Interviewer: The target is the exo-alpha-sialidase of Acidithiobacillus marinus, or possibly one domain of it: MARGSSFRDITQVVSLNGYTTKSSNAPFLVGNHLVSFKYSFNQNTGQQLDSIGTLNVKTLKFTKINTKPLGIYGSVISNVSGAGKHFVVSGSIDNKKMNPVDIIVDNDRAKLVKAIVPGVSIYFNGKLFLCRAGSEFSSSHKLYISNNGITWRSVK

The starting design is an 86-residue minibinder: GPSEEIIEYLKSQFEYAVKIIRQMIEKIKKKDKDKDDKDVKKKRLLFRYEALKQVLKALEKLGALDEEYLKQFEEIKKEIRKLAEN

The predicted pose of the binder on its target:
Amino acid sequence: MARGSSFRDITQVVSLNGYTTKSSNAPFLVGNHLVSFKYSFNQNTGQQLDSIGTLNVKTLKFTKINTKPLGIYGSVISNVSGAGKHFVVSGSIDNKKMNPVDIIVDNDRAKLVKAIVPGVSIYFNGKLFLCRAGSEFSSSHKLYISNNGITWRSVK
Amino acid sequence: GPSEEIIEYLKSQFEYAVKIIRQMIEKIKKKDKDKDDKDVKKKRLLFRYEALKQVLKALEKLGALDEEYLKQFEEIKKEIRKLAEN
């Protein structure tokens, strides 16, 4: 019997690791990896991001990246960009203020950084991360680039 | 193979996200909220819209871009553009 040959098999893998298939933070396909998010709820602090899960869609190998120590509450995830063992999760925290942040994932370790360039999403073109200030609906078209998703330079 | 299961999962997530986003748009259109509340809702909508766009792009990469999904996405994009202008 081939594993991962049915929708139920993939959903079962995600569900067994505590991730939901019905979430306002839909999973993201990054290369051969499906990146998903596990949350818990606290009445005082709201929804906490506990972990980032990566599922290799070819091998069905699942890796869990602990994000609970980062203290990420009320998050809304907009994109995941990058490749392999290095990627950036773009989003916001504090659902009332919508403070833009990035979660840098490198070799299965996660680091929270305040988004210095407050764009809705970060993109990866195979070599560089790119971010437009604001959104595609903003009047500004200022573009920023980064080698690592942490330090940014404007493009003239 | 595995790509078929991933495609079905992404389609399910696209449909759910569209439902949520449409509900958010309708709530923002209501008149009796103050400006600060609308601004936060618009920001939240923009983040969720970007996530929806990425699901659509993932379906495109997998050769599974449904023409109806593209229509729904373009309709949502137009609604968000209207909200961003006013």

Where does it sit?

Designer: Its first helix lies along the target's helical F7 and I10 and the loop from T21 to P27. Its second crosses the target strands carrying F28, V76 and S78, and joins the third in meeting the target's E136 and F137. All structures and outcomes here are model predictions, with nothing measured by experiment.

Interviewer: What does the binder edit E50M do?

Designer: It comes out behind the starting design in the prediction. In helix 2, E50 hydrogen-bonds to the target's Y123, despite lying near the like-charged E136. Methionine still rests against the target's S78 and V120 but loses that bond and the contact with S121. The bond seems worth more than relief from the repulsion.

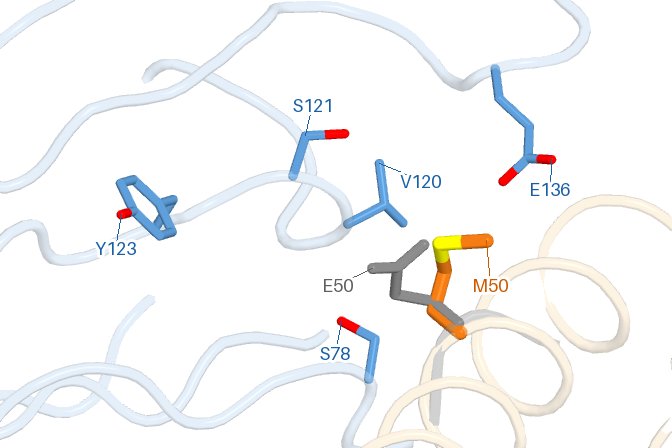
E50M beside the target's S78, V120, S121, Y123 and E136, with the old side chain gray, the new one orange and target residues blue. Only one of the repeated predictions is pictured each time, with dashes for its possible hydrogen bonds; only those that persist from model to model count as bonds in the text.

Interviewer: And E5F/Y49K?

Designer: That mutant is predicted to be very harmful. E5 in helix 1 lies against the target's S6, F7 and I10, while Y49 in helix 2 hydrogen-bonds to its E136 and leans on F137. Lysine could pair with a glutamate, but offers no ring for F137. No reliable binding position emerges, and either edit could be responsible.

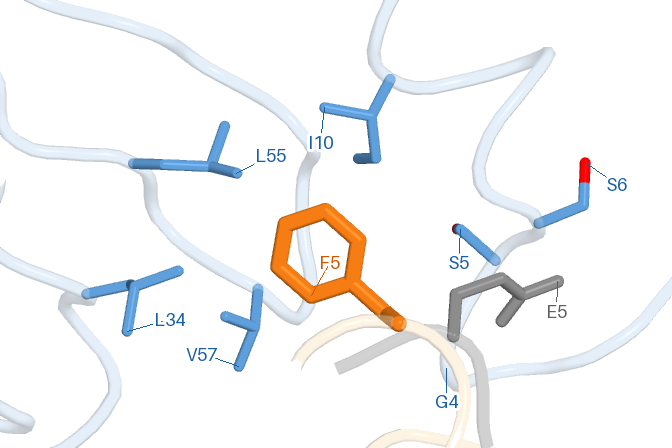
E5F with the target's S6, I10, L34, L55 and V57.

Interviewer: How does L46K fare?

Designer: The prediction puts it behind. L46 in helix 2 sits against the target's S135 and F137, whereas lysine only grazes S135. The binder's Q13 and A58 also lose packing. A compact hydrophobic side chain probably suits that aromatic neighbor better than a flexible, charged one.

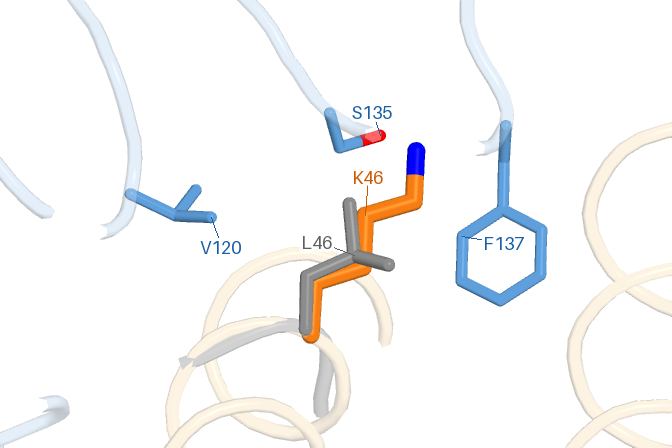
L46K near the target's V120, S135 and F137.

Interviewer: What about K43L?

Designer: It comes out far behind in the prediction. K43 in helix 2 touches the target's M98, which might seem a natural partner for leucine, yet the mutant cannot be placed with confidence. That contact doesn't explain so large a loss.

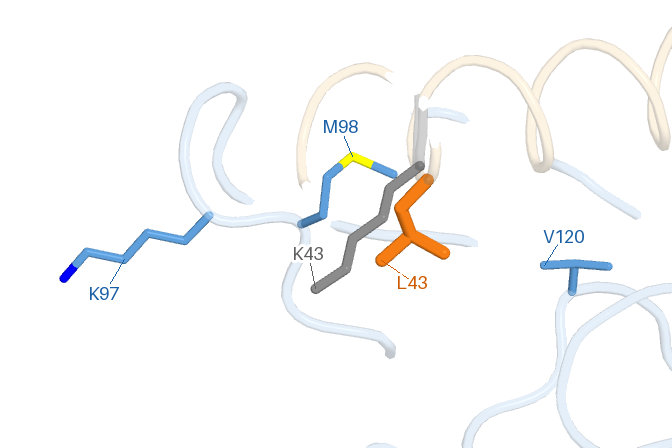
K43L with the target's K97, M98 and V120.

Interviewer: What happens with S12Y?

Designer: It is predicted to be harmless, with no real gain. S12 in helix 1 has no consistent partner, and the longer tyrosine reaches the target's T21 and K22. Extra contact there apparently adds little, so the starting sequence remains the working design.

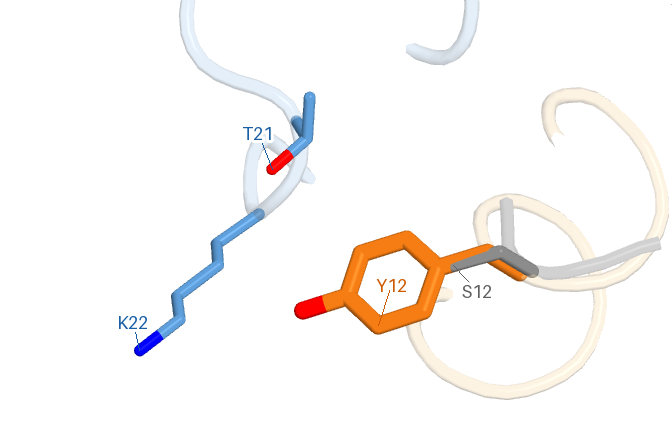
S12Y next to the target's T21 and K22.

Interviewer: And R81Y?

Designer: This one is predicted to be strongly harmful. In helix 3, both arginine and tyrosine lie against the target's F137. Elsewhere, the binder's Q54 gains a hydrogen bond to the target's N79, but E50 loses its bond to Y123, and the binder's Y9 and Q13 stop packing against the target's T21. Arginine's charge may help position the binder near the target's acidic E136, though it forms no salt bridge there.

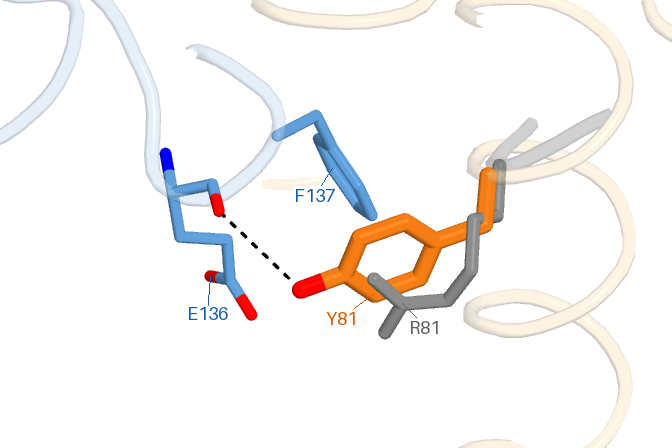
R81Y beside the target's E136 and F137.

Interviewer: What comes of Y9R/K77L?

Designer: The pair falls far behind in the prediction. Y9 in helix 1 covers the target's T21, P27 and L34, and K77 in helix 3 forms a salt bridge with its E136 while touching F137. One edit puts charge on a largely nonpolar patch and the other removes an ion pair. Either could explain why no dependable complex appears.

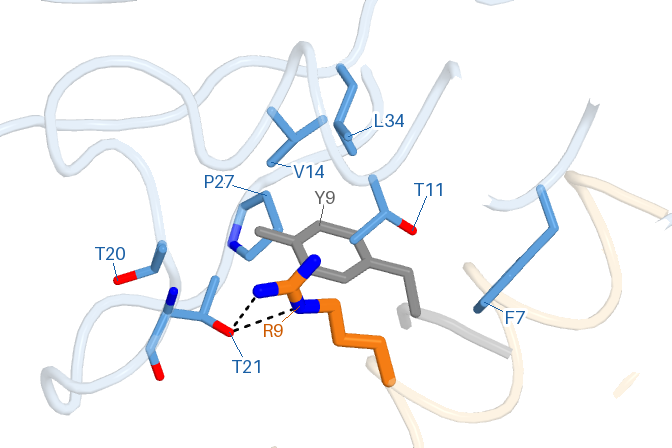
Y9R among the target's F7, T21, P27 and L34.

Interviewer: How about P2Q/L10W?

Designer: Together they are predicted to be very harmful. Both sit in helix 1, where P2 just brushes the target's V57 and L10 its P27 and L34. The mutant's placement is uncertain. Tryptophan could be too bulky, or proline could matter at the helix's start, but such faint contacts don't settle it.

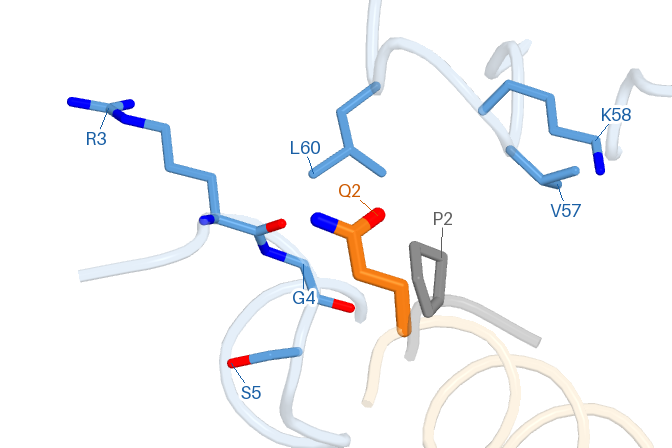
P2Q, with the mutant laid onto the earlier design's pose, near the target's V57, K58 and L60.

Interviewer: And V40E/R44M?

Designer: That mutant comes out behind in the prediction. In helix 2, V40 touches the target's K96, but glutamate finds no lasting partner, despite the opposite charge. R44 hydrogen-bonds to the target's N95, including its backbone, while methionine only packs against V76. The binder's Q13 also loses its bond to the target's T21 backbone. Lost polar contacts may be the cost, though the two edits can't be separated.

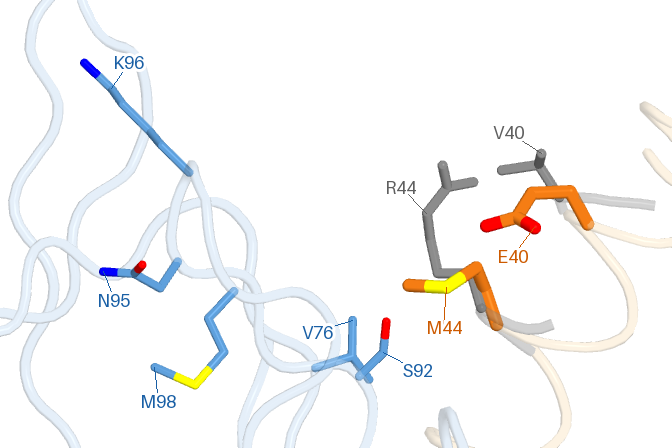
V40E/R44M with the target's V76, N95, K96 and M98.

Interviewer: What does E50M/R81D give?

Designer: It is predicted to be severely harmful, and no trustworthy arrangement is found. E50M removes the group that bonds to the target's Y123, while R81D reverses the charge beside its F137 and neighboring E136. E50M alone costs less, so aspartate probably adds to the damage, perhaps through repulsion.

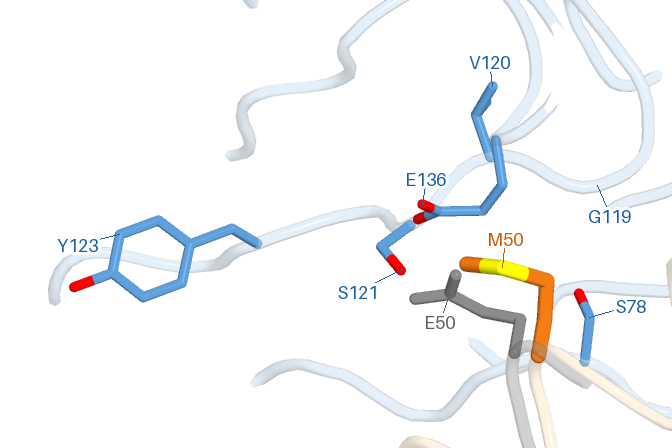
E50M with the target's S78, V120, Y123 and E136.

Interviewer: What about S12Y/F47L?

Designer: It comes out ahead in the prediction and becomes the working design. Y12 touches the target's T21. In helix 2, leucine keeps phenylalanine's contacts with the target's V76, S78, G91 and S92, while giving up M98 and V120. The binder's V40, K43 and R44 also lose contacts around the target's N95 to M98. Since S12Y alone makes no difference, F47L is the likelier source, though the two may cooperate. The smaller side chain may fit this surface more comfortably.

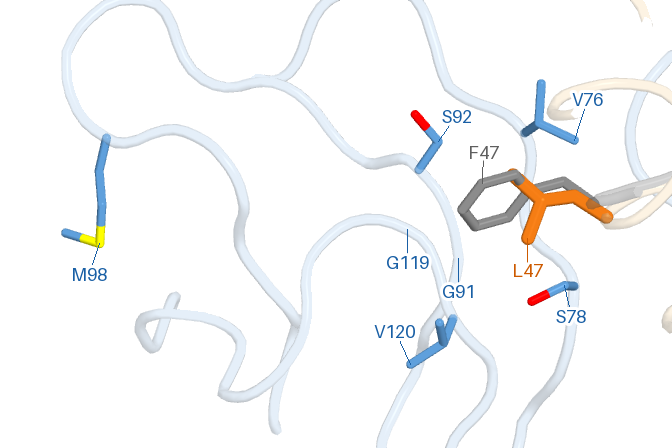
F47L against the target's V76, S78, G91, S92, M98 and V120.

Interviewer: How does Q13H do on that working design?

Designer: It is predicted to be helpful, and is carried forward with S12Y/F47L. In this background, Q13 in helix 1 simply rests on the target's P27. Histidine keeps that contact, adds A26 and hydrogen-bonds to the backbone of T20. A flat ring with polar nitrogens plausibly suits a loop offering both a proline and exposed backbone. The binder's R48 also gains contact with the target's V76, while Y9 leaves the target's T21.

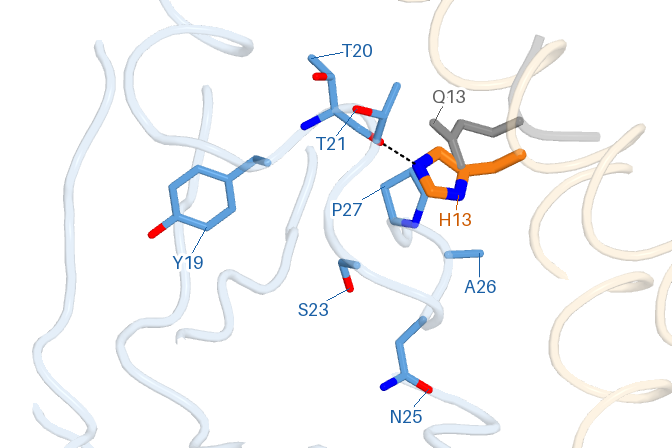
Q13H beside the target's T20, A26 and P27.

Interviewer: And R48L/R81V?

Designer: The prediction leaves it far behind the working design, and the binder docks differently. R48 in helix 2 lies against the target's V76, but leucine only skims N25, A26 and P27. Valine at binder position 81 loses the target's F137. Both edits shorten a side chain and remove positive charge, and neither can be blamed alone.

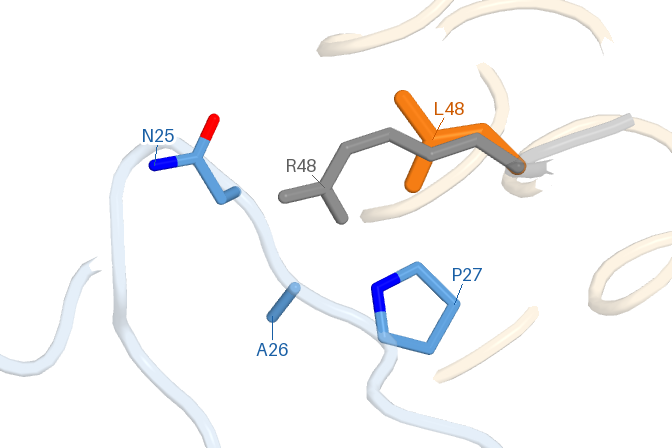
R48L near the target's N25, A26 and P27, with the old binder laid onto the new pose.

Interviewer: What happens with Y9L/I80V?

Designer: It is predicted to be highly harmful. In the working design, Y9 hydrogen-bonds to the backbone of the target's Y19 and covers T20, P27 and L34. With leucine, which cannot make that bond, the binder sits differently and the side chain meets the target's L55 and F62. In helix 3, I80 touches the target's F137 and the shorter valine does not. Either loss might loosen the original arrangement.

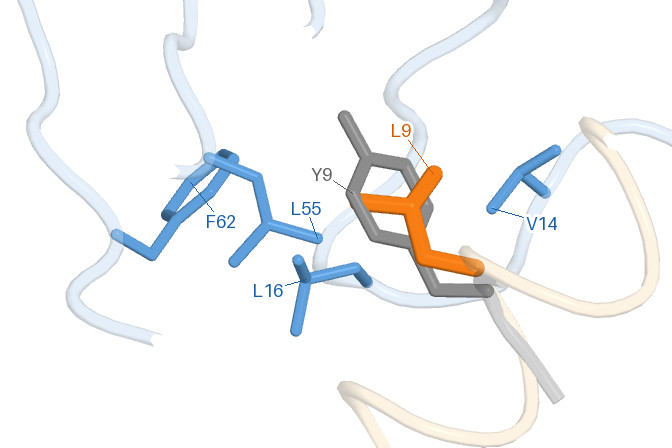
Y9L with the target's V14, L16, L55 and F62, the old binder laid onto the new pose.

Interviewer: What does E50M do in this background?

Designer: It comes out behind in the prediction here too. Methionine gains packing against the target's S78 and V120 but forfeits the hydrogen bond to Y123, and the binder's L47 loses touch with the target's G91. The same result in both backgrounds suggests that polar bonding matters more here than added nonpolar surface.

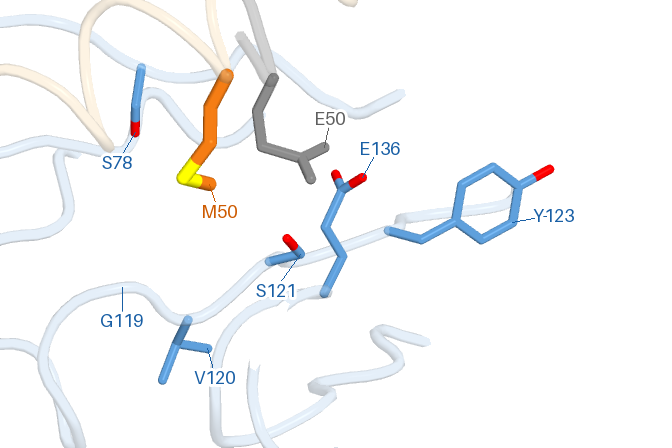
E50M among the target's S78, V120, Y123 and E136.

Interviewer: And Y49W/Q54R?

Designer: That mutant is predicted to be very harmful, with no convincing placement. In helix 2, Y49 uses its hydroxyl and ring against the target's E136 and F137, and Q54 fits against its F28 and N79. Both replacements are larger and tryptophan lacks the hydroxyl, so crowding or a lost bond is plausible, but the cause stays unresolved.

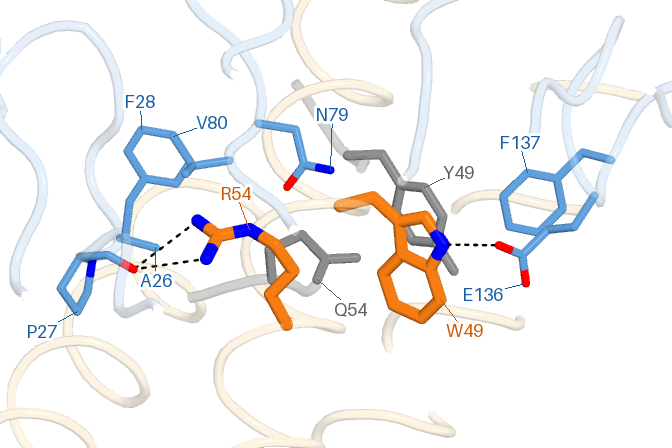
Y49W/Q54R with the target's F28, N79, E136 and F137.

Interviewer: Which design is best overall?

Designer: The one carrying S12Y/Q13H/F47L. It comes out far ahead of the start in the prediction, with a confidently modelled interface. Its sequence is: GPSEEIIEYLKYHFEYAVKIIRQMIEKIKKKDKDKDDKDVKKKRLLLRYEALKQVLKALEKLGALDEEYLKQFEEIKKEIRKLAEN

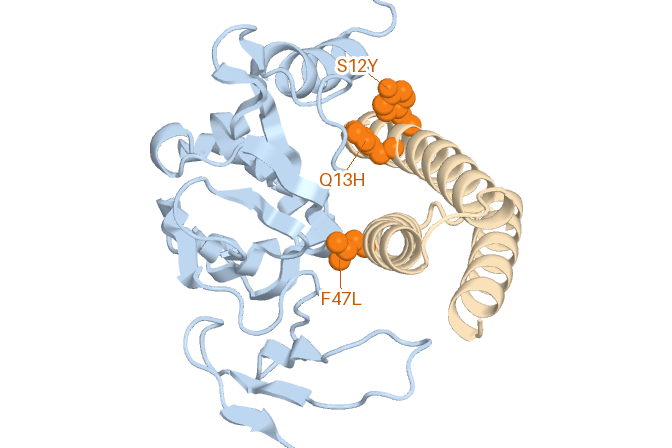
The whole final complex, with the target pale blue, the binder pale orange and side chains that differ from the start as orange spheres.

Interviewer: So what does this target want from a binder?

Designer: Along helix 1, the predictions favor rings that can also hydrogen-bond, with the binder's Y9 and H13 covering the target's P27 and reaching the nearby loop backbone. Binder position 12 accepts serine or tyrosine. In helix 2, they appear to favor leucine over phenylalanine at 47, against the target's V76, S78, G91 and S92, and they favor glutamate at 50 for the target's Y123. The binder's A51 makes a backbone hydrogen bond with the target's S78, though it is never varied.

Around the target's F137, they favor hydrophobic L46 and arginine at binder position 81. The binder's Y49, K77 and I80 complete that patch, and Y49, K53 and K77 bond to the target's E136. The evidence for keeping positions 9, 49, 77 and 80 comes only from paired edits.

The predictions argue against lysine at 46, methionine at 50, leucine at 43 and tyrosine at 81, and they give no reward for extra contact alone.